# Shaping a minibinder against apoptosis inhibitor 5

The target is apoptosis inhibitor 5, a mammalian protein, and the sequence used here may cover only one domain. The site lies on helices near the end of that sequence, where a tryptophan and several aliphatic side chains sit alongside arginines.

Target sequence: MPTVEELYRNYGILADATEQVGQHKDAYQVILDGVKGGTKEKKLAAQFIQKFFKHFPELADSAINAQLDLCEDEDVSIRWQAIKELVPNRKRSMSRLYIVTLLI

The starting design is a helical minibinder of 66 residues: SAKEKLTSLMERVSDETADKLLQLIVDFGPDGEVDEEELERKAAERGFTEEEIELFREAMEIIRSR

Computed backbone of the complex, before any changes:
């Protein structure tokens, strides 16, 4: 299970890769595993998953499920973070559902 | 329940209005408390009408009172 330090390290690999982000599937997988961590790890994972999502179509289902798990986390602060990270790339039609999800 | 109240509120608004509300709601946080100075600034920045501001306040009250 990744630590905060491991999440930042793998984020750095992706951020520095430029045109070769998609070659670092193992770094993205570490980020996805962060959703099984503690509060700090989950909040970082919520941010990092969305940032690089488009570069990993082969992991899209896993990334979607990971983000949805965070959106339904028992901790409202984690749900808020996960939904906030969906806002920049949201479909407008989903906004109603996201608002209701904040209160689950 | 708060979920039922918020769901009912969301049924009364367009997709466009819900989208504007979402963007503002996530800026304030899960306790539902609203700093009036921050609200005034952000609502003006995003072109909220007084009706939309009242809808936002209704949503945050549901969140705060849950």
């Amino acid at each position: 299970m990744p630590t905060v330090e491991e999440l930042y390290r793998n984020y750095g690999i992706l951020a520095d890769a430029t045109e070769q982000v998609g070659q670092h599937k193992d770094a993205y997988q570490v980020i996805l595993d962060g959703v099984k961590g503690g509060t700090k790890e989950k909040k970082l994972a919520a941010q990092f998953i969305q940032k690089f999502f488009k570069h990993f179509p082969e992991l899209a289902d896993s990334a979607i499920n990971a983000q949805l798990d965070l959106c339904e986390d028992e901790d409202v602060s984690i749900r808020w973070q996960a939904i906030k990270e969906l806002v920049p790339n949201r479909k407008r039609s989903m906004s109603r559902l996201y608002i209701v999800t904040l209160l689950i | 329940s708060a979920k039922e109240k918020l769901t009912s509120l969301m049924e009364r608004v367009s997709d466009e209005t819900a989208d504007k509300l979402l963007q503002l709601i996530v800026d304030f946080g899960p306790d539902g408390e609203v700093d009036e100075e921050e609200l005034e600034r952000k609502a003006a920045e995003r072109g909220f009408t007084e009706e939309e501001i009242e809808l936002f306040r209704e949503a945050m009250e549901i969140i705060r009172s849950r």

All structures and outcomes here are a structural model's predictions, plausible but never checked by measurement.

Every mutation is in the binder, and every residue discussed with a number of 76 or higher belongs to the target. Each variant is made from, and compared with, the best design so far.

## The first helix and target Val100

Q: Lys3, in the binder's first helix, rests against target Val100 and Ile104. If we swap in K3A, does the binder hold onto the target any differently?

A: Not really; the predicted hold is about the same. Ala3 gives up those contacts and only grazes Leu103, which suggests that the lysine's long chain contributes little. We keep the starting design.

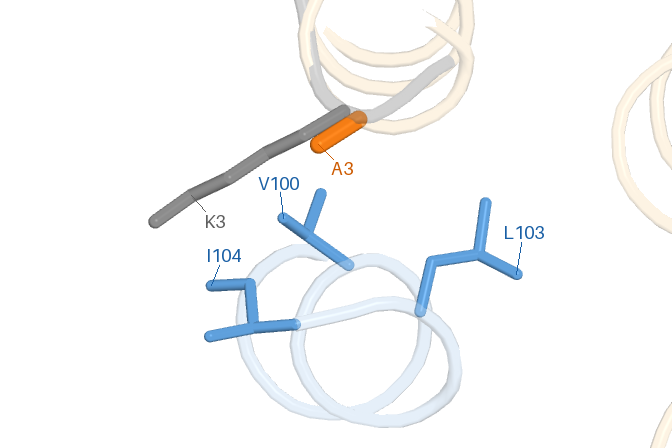
K3A near target Val100, Leu103 and Ile104, with the old side chain in gray, the new one in orange and the target's residues in blue. The close-ups each come from a single predicted structure, whose polar contacts are dashed; some don't hold up in repeat predictions, and the text doesn't count them.

Q: One turn along, binder Thr7 only brushes target Val100. Does T7M weaken the interaction?

A: No, the predicted interaction tightens. Met7 settles against Val100, although Ala18 loses contact with Arg96 and Asp19 no longer lies as snugly against Arg90. A longer side chain may suit this position better than a short, branched one. T7M is carried forward in the best design so far.

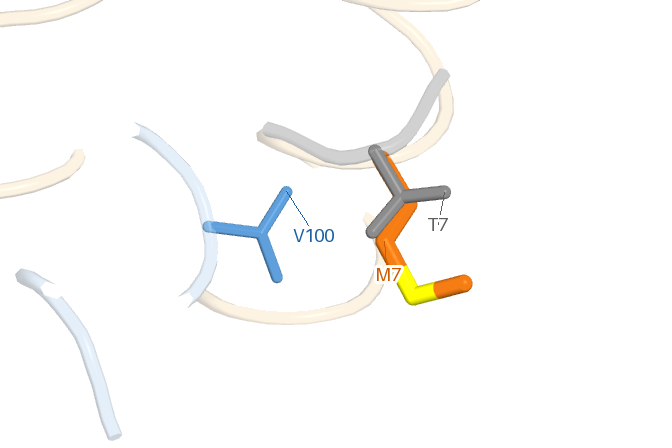
T7M beside target Val100.

## Around target Trp80 and Ile99

Q: Pro30, in the loop after the binder's second helix, leans on target Trp80. Should we prioritize P30M when choosing which binders to make?

A: No, predicted binding falls. Met30 touches both Val76 and Trp80, but the hydrogen bond from the backbone of binder Phe28 to Trp80 disappears. Proline restricts the backbone, so it may help shape this loop in a way that methionine cannot. Pro30 stays.

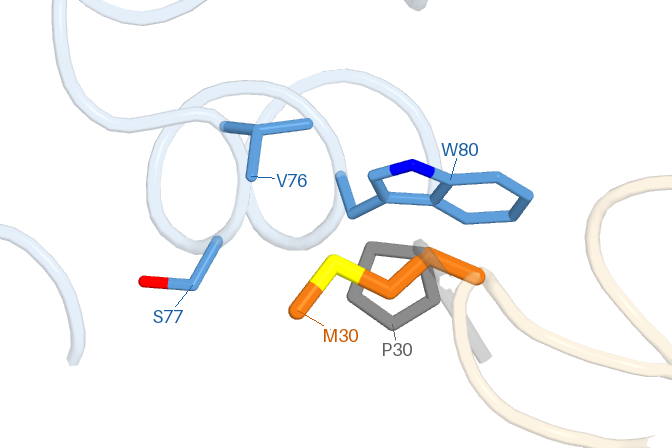
P30M with target Val76, Ser77 and Trp80.

Q: Binder Ala2 and Leu21 make glancing contact with target Leu103 and Ile99, respectively, and the backbone of Phe28 hydrogen-bonds to Trp80. Does a variant combining A2T, L21R and F28L hold on any differently?

A: Yes, it is predicted to lose much of its hold, and we discard it. The model cannot place it reliably on the target, so there are no new contacts to read. Arg21 may bring a charge into greasy surroundings, or the fold may miss the phenylalanine ring, but we cannot separate these possibilities.

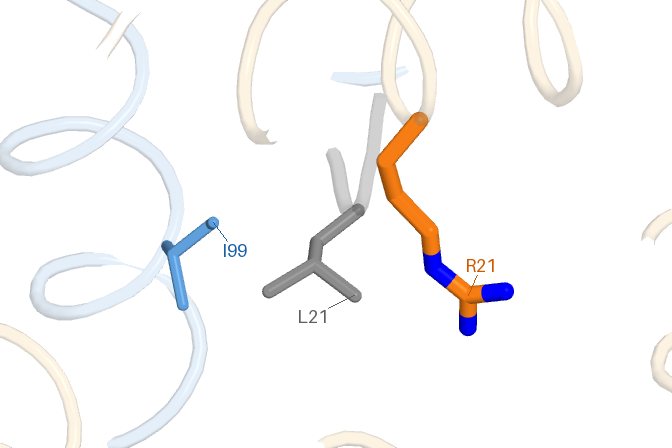
L21R near target Ile99, with the variant laid onto the earlier design's pose.

## The second helix and target Arg90

Q: Gln23, in the binder's second helix, lies against target Arg90. Does Q23E weaken the interaction?

A: Yes, the modelled interaction weakens. Although glutamate could pair with arginine, Glu23 sits against Val87 instead. The binder changes position, and its Leu6 trades Ile99 and Leu103 for Val100. A complementary charge nearby is apparently no guarantee of a salt bridge. We keep Gln23.

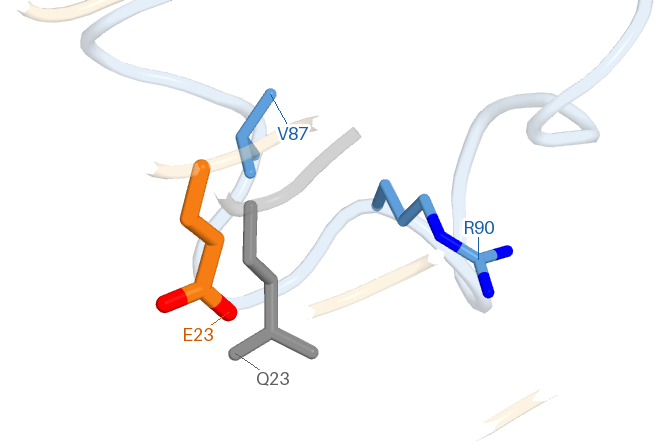
Q23E with target Val87 and Arg90.

Q: Should we prioritize Q23Y, which replaces that same Arg90-contacting glutamine with an aromatic residue?

A: No, expected binding drops. Tyr23 also leaves Arg90 for Val87, and again the binder sits differently. Leu6 slides from Ile99 and Leu103 to Val100 and Ile104, while the backbone of Met10 loses its hydrogen bond to Arg96. Since such different replacements behave alike, glutamine probably helps keep the helices in register, and it stays.

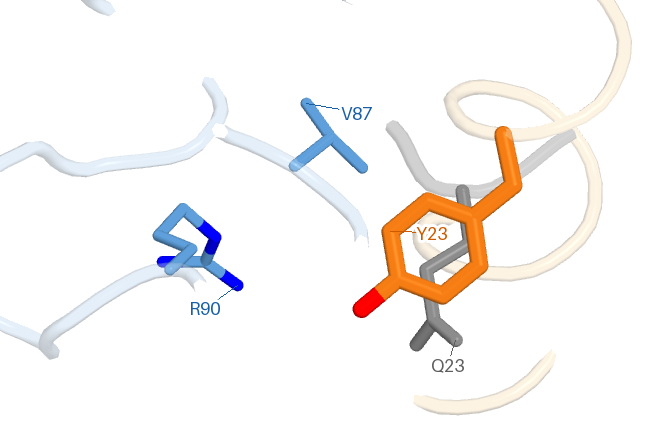
Q23Y with target Val87 and Arg90.

## The first helix and the loop after it

Q: Binder Leu6 nestles against target Ile99 and Leu103. If we swap in L6M, does the hold change?

A: Yes, the predicted hold loosens, so Leu6 remains. Met6 touches the same residues, so the contacts do not explain the loss. Perhaps branched leucine fills the space better than the more flexible methionine.

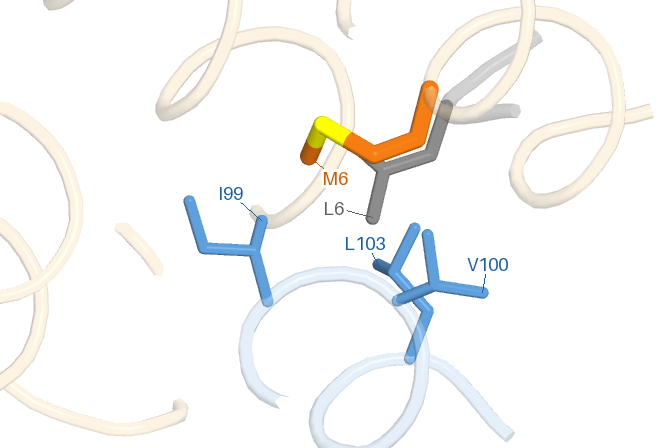
L6M among target Ile99, Val100 and Leu103.

Q: Ser14, in the loop between the binder's first two helices, is only just within reach of target Arg96. Does S14Q weaken the interaction?

A: Yes, it is computed to be weaker, and Ser14 is retained. Gln14 finds no lasting partner on the target, and the distant hydrogen bond between the Phe28 backbone and Trp80 is lost. Serine may suit the turn between the helices, though the local contacts offer no clear explanation.

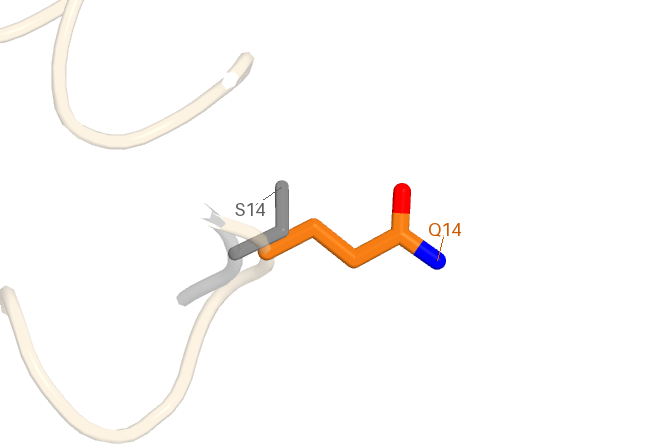
S14Q, with the old binder laid onto the new pose and no target residue close enough to be drawn.

## Target Arg92, Ser95 and Arg96

Q: Binder Ser14 skims target Arg96. In the second helix, Asp19 forms salt bridges with Arg90 and Arg92 and a hydrogen bond with Ser95, while Leu22 sits among Val87, Ser95, Tyr98 and Ile99. Should we prioritize S14E, D19N and L22K together?

A: No, predicted binding falls steeply, and the variant is dropped. No trustworthy bound arrangement emerges. Asparagine removes the charge that pairs with the arginines, and lysine puts a charge into a largely hydrophobic patch. Either could be costly, but no single mutation can be blamed.

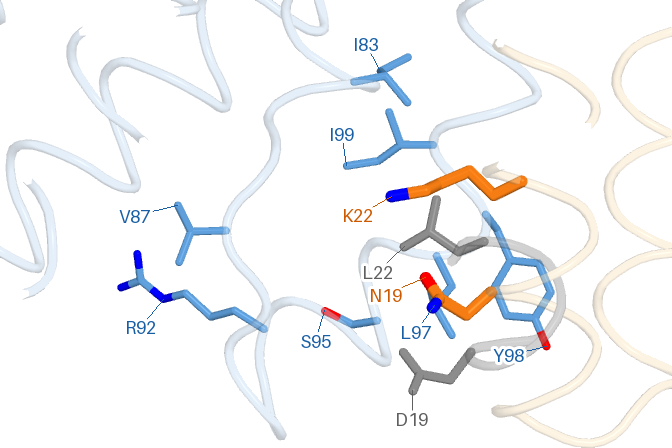
L22K and D19N near target Val87, Arg92, Ser95, Tyr98 and Ile99.

Q: D19E alone keeps the negative charge where binder Asp19 engages target Arg90, Arg92 and Ser95. Does this variant hold on any differently?

A: Yes, its predicted hold is far poorer, with no dependable placement on the target. Glutamate is only one methylene longer, so charge alone seems insufficient. The arginines and serine probably need the carboxylate at the distance that aspartate provides. We keep Asp19.

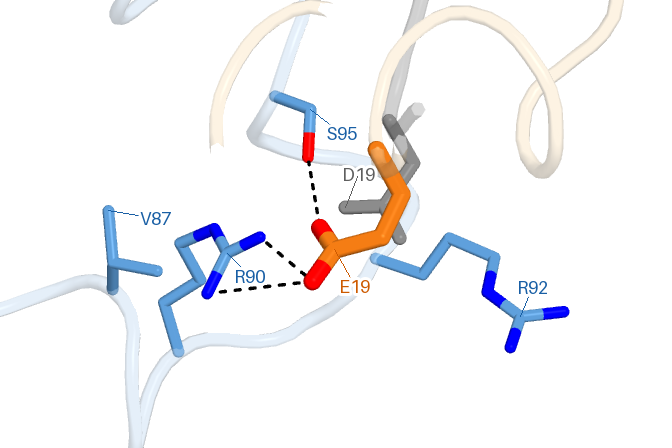
D19E with target Val87, Arg90, Arg92 and Ser95.

Q: Binder Met7 touches target Val100. Met10 lies against Arg96 and Ile99 and hydrogen-bonds to Arg96 through its backbone, and Asp15, in the second helix, forms a salt bridge with Arg96. Do M7V, M10Q and D15W together weaken the interaction?

A: Yes, the prediction is much weaker, and we set the variant aside. How it would dock is left uncertain. It shortens one hydrophobic side chain, makes another polar and removes a charged partner of Arg96. Any of these could contribute.

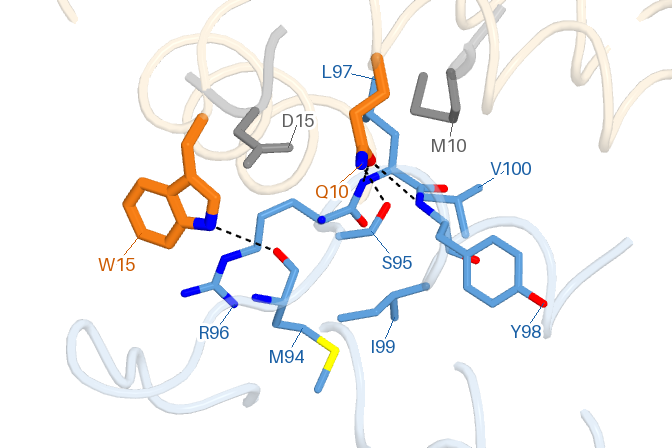
M10Q and D15W near target Ser95, Arg96, Ile99 and Val100.

Q: Return to binder Asp19 and its polar links to target Arg90, Arg92 and Ser95. Should we prioritize D19F?

A: No, modelled binding declines, though less than with glutamate. Phe19 lies against Arg90, Arg96 and Ile99 in a repositioned binder, where Leu6 leaves Ile99 and Leu103 and Met10 leaves Ile99. The ring probably finds substitute contacts that only partly repay the lost polar network. Asp19 stays.

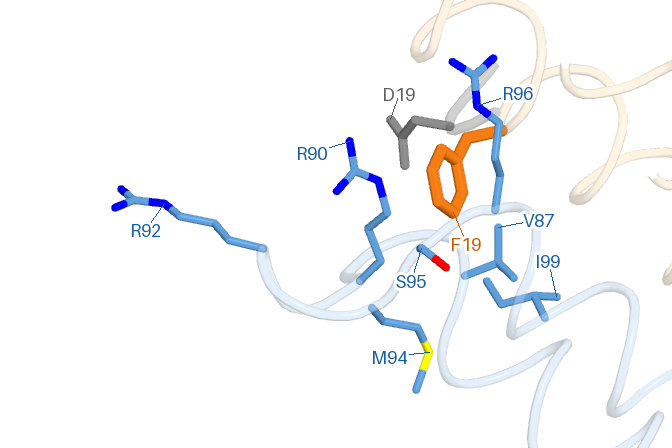
D19F with target Arg90, Arg92, Ser95, Arg96 and Ile99.

## The surface from target Trp80 to Leu103

Q: Val26, in the binder's second helix, contacts target Lys84 and Val87. Gly29, in the following loop, grazes Trp80, and Ile63, in the fourth helix, meets Leu103. If we swap in V26M, G29M and I63Y, does the hold change?

A: Yes, the binder is predicted to hold on far better. Met26 lies along Trp80, Ile83 and Lys84, and Met29 spans Trp80, Leu102 and Leu103. Each also hydrogen-bonds to Trp80 through its backbone, while the bond from Phe28 is lost. Tyr63 keeps Leu103 and adds Val76. Elsewhere, Leu6 gains Val100 and Ile104, and Leu22 lets go of Val87.

The larger side chains probably bury more of this hydrophobic surface, although the credit belongs to the set. All three mutations join T7M in the best design so far.

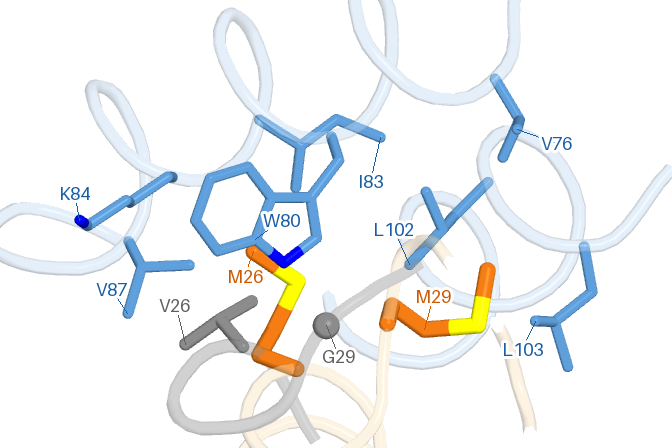
V26M and G29M with target Trp80, Ile83, Lys84, Leu102 and Leu103.

Q: Three binder loop residues come next. Val13 hydrogen-bonds to target Arg96 through its backbone, Met29 covers Trp80, Leu102 and Leu103, and Thr49 has no consistent contact with the target. Do V13L, M29A and T49N together weaken the interaction?

A: Yes, the expected interaction is far weaker, so none is kept. Leu13 preserves the backbone bond, and Asn49 still has no regular partner. Ala29 touches Trp80 but loses its hydrogen bond and both leucines, while binder Ile25 parts from Leu103. Uncovering this patch is the likeliest cause, though the other mutations could affect the fold.

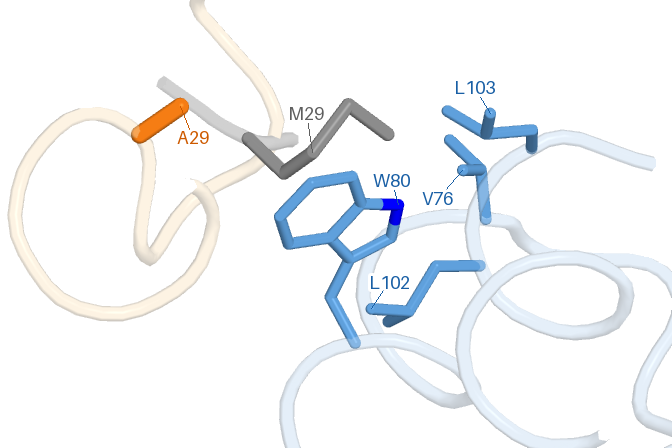
M29A with target Val76, Trp80, Leu102 and Leu103.

## The edges of the interface

Q: Binder Asp15 now touches target Ser93 as well as forming its salt bridge with Arg96. Should we prioritize D15E?

A: There is no particular reason to, since predicted binding is about unchanged. Glu15 keeps the Ser93 contact but loses the salt bridge, which suggests that this pairing is dispensable here. The same lengthening that is so costly at position 19 is tolerated at 15. We continue with Asp15.

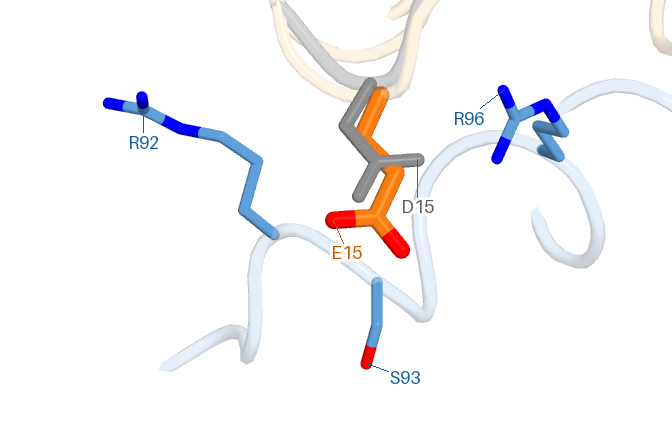
D15E with target Arg92, Ser93 and Arg96.

Q: Binder Ala2 brushes target Ile104, Glu16 in the second helix rests on Arg92, and Tyr63 covers Val76 and Leu103. With A2R, E16D and Y63R, does the binder hold on any differently?

A: Yes, the modelled hold slips, and we pass over this variant. Arg2 lies against Ile104 and hydrogen-bonds to the Leu103 backbone, and binder Arg66 no longer sits near the like charge of Arg79. However, Asp16 hardly reaches Arg92, Arg63 keeps Leu103 but loses Val76, and Leu6 loses Val100. The lost packing may outweigh the polar gains, though the mutations cannot be judged separately.

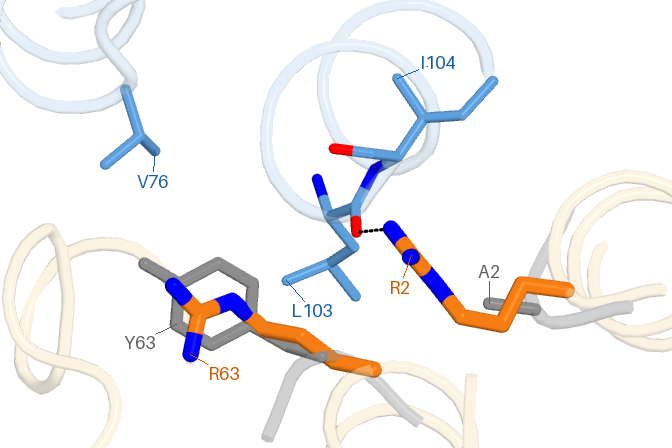
Y63R and A2R with target Val76, Leu103 and Ile104.

## Target Ile99, Val100 and Leu103

Q: Binder Met7 still sits against target Val100. Does M7Q weaken the interaction?

A: No, the predicted interaction is essentially unaffected, and Met7 remains. Gln7 only skims Val100, while Asp15 picks up a contact with Arg92. Close packing against Val100 therefore seems optional in this design. Methionine's earlier advantage over threonine may partly reflect traits it shares with glutamine, which is also long and favorable in helices.

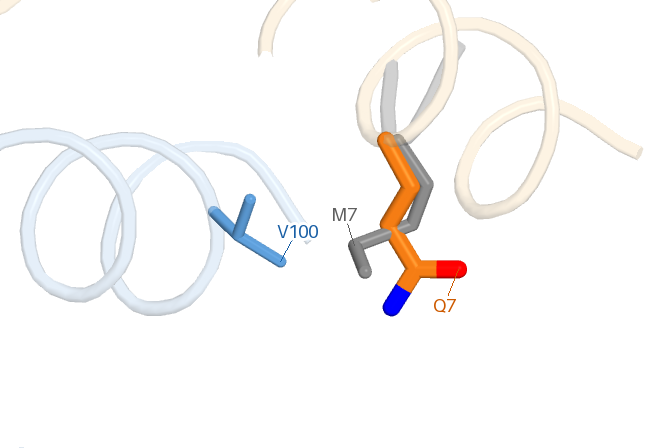
M7Q beside target Val100.

Q: Ile25, in the binder's second helix, fits against target Ile99 and Leu103. Should we prioritize I25W?

A: No, computed binding falls sharply. Trp25 keeps Leu103 but loses Ile99, and a new contact between Asp15 and Arg92 does not compensate. The rigid indole is probably too bulky for a space that isoleucine already fills. Ile25 stays.

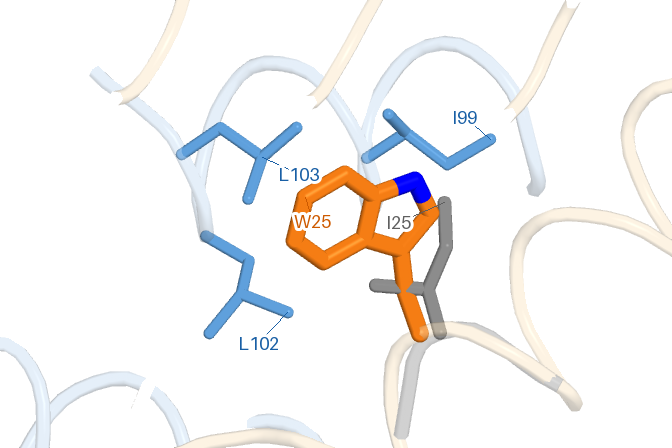
I25W with target Ile99, Leu102 and Leu103.

## What the target wants from a binder

The best design overall carries T7M, V26M, G29M and I63Y. It is predicted to bind far better than the starting design, and the model is confident of its interface.

Its sequence: SAKEKLMSLMERVSDETADKLLQLIMDFMPDGEVDEEELERKAAERGFTEEEIELFREAMEIYRSR

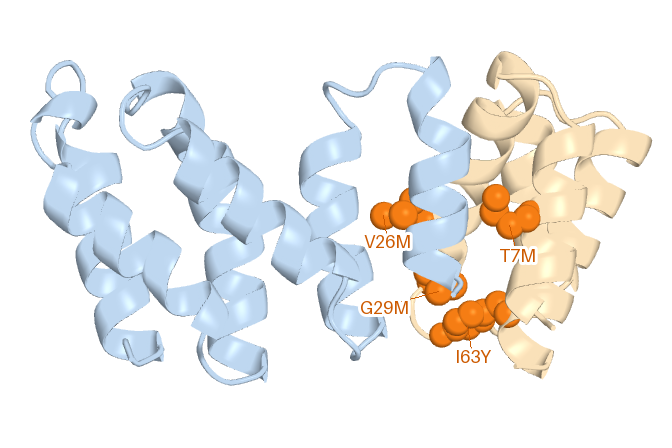
The whole final complex, with the target in pale blue, the binder in pale orange and the side chains that differ from the start as orange spheres.

The predictions favor broad hydrophobic cover from target Val76 and Trp80 across to Leu103. Binder Met26, Met29 and Tyr63 supply it as a group, with Pro30 likely shaping the loop. Around target Ile99, they favor nonpolar side chains of moderate size: binder Leu6, Met10, Leu22 and Ile25, although Met10 and Leu22 are only changed in combinations. Fit matters here, since both methionine at 6 and tryptophan at 25 lower predicted binding.

On the polar side, the predictions favor a short, acidic Asp19 facing target Arg90, Arg92 and Ser95, a neutral Gln23 against Arg90, and a small Ser14 in the turn, near the backbone hydrogen bonds from Met10 and Val13 to Arg96. There is more freedom at binder positions 3, 7 and 15, which accept alanine, glutamine and glutamate, respectively.

The predictions argue against lengthening or neutralizing Asp19, replacing Pro30 or crowding position 25. Less certainly, because the evidence comes from combined mutations, they also argue against shrinking Met29 or putting charges at binder positions 21, 22 and 63, which face the target's hydrophobic surface.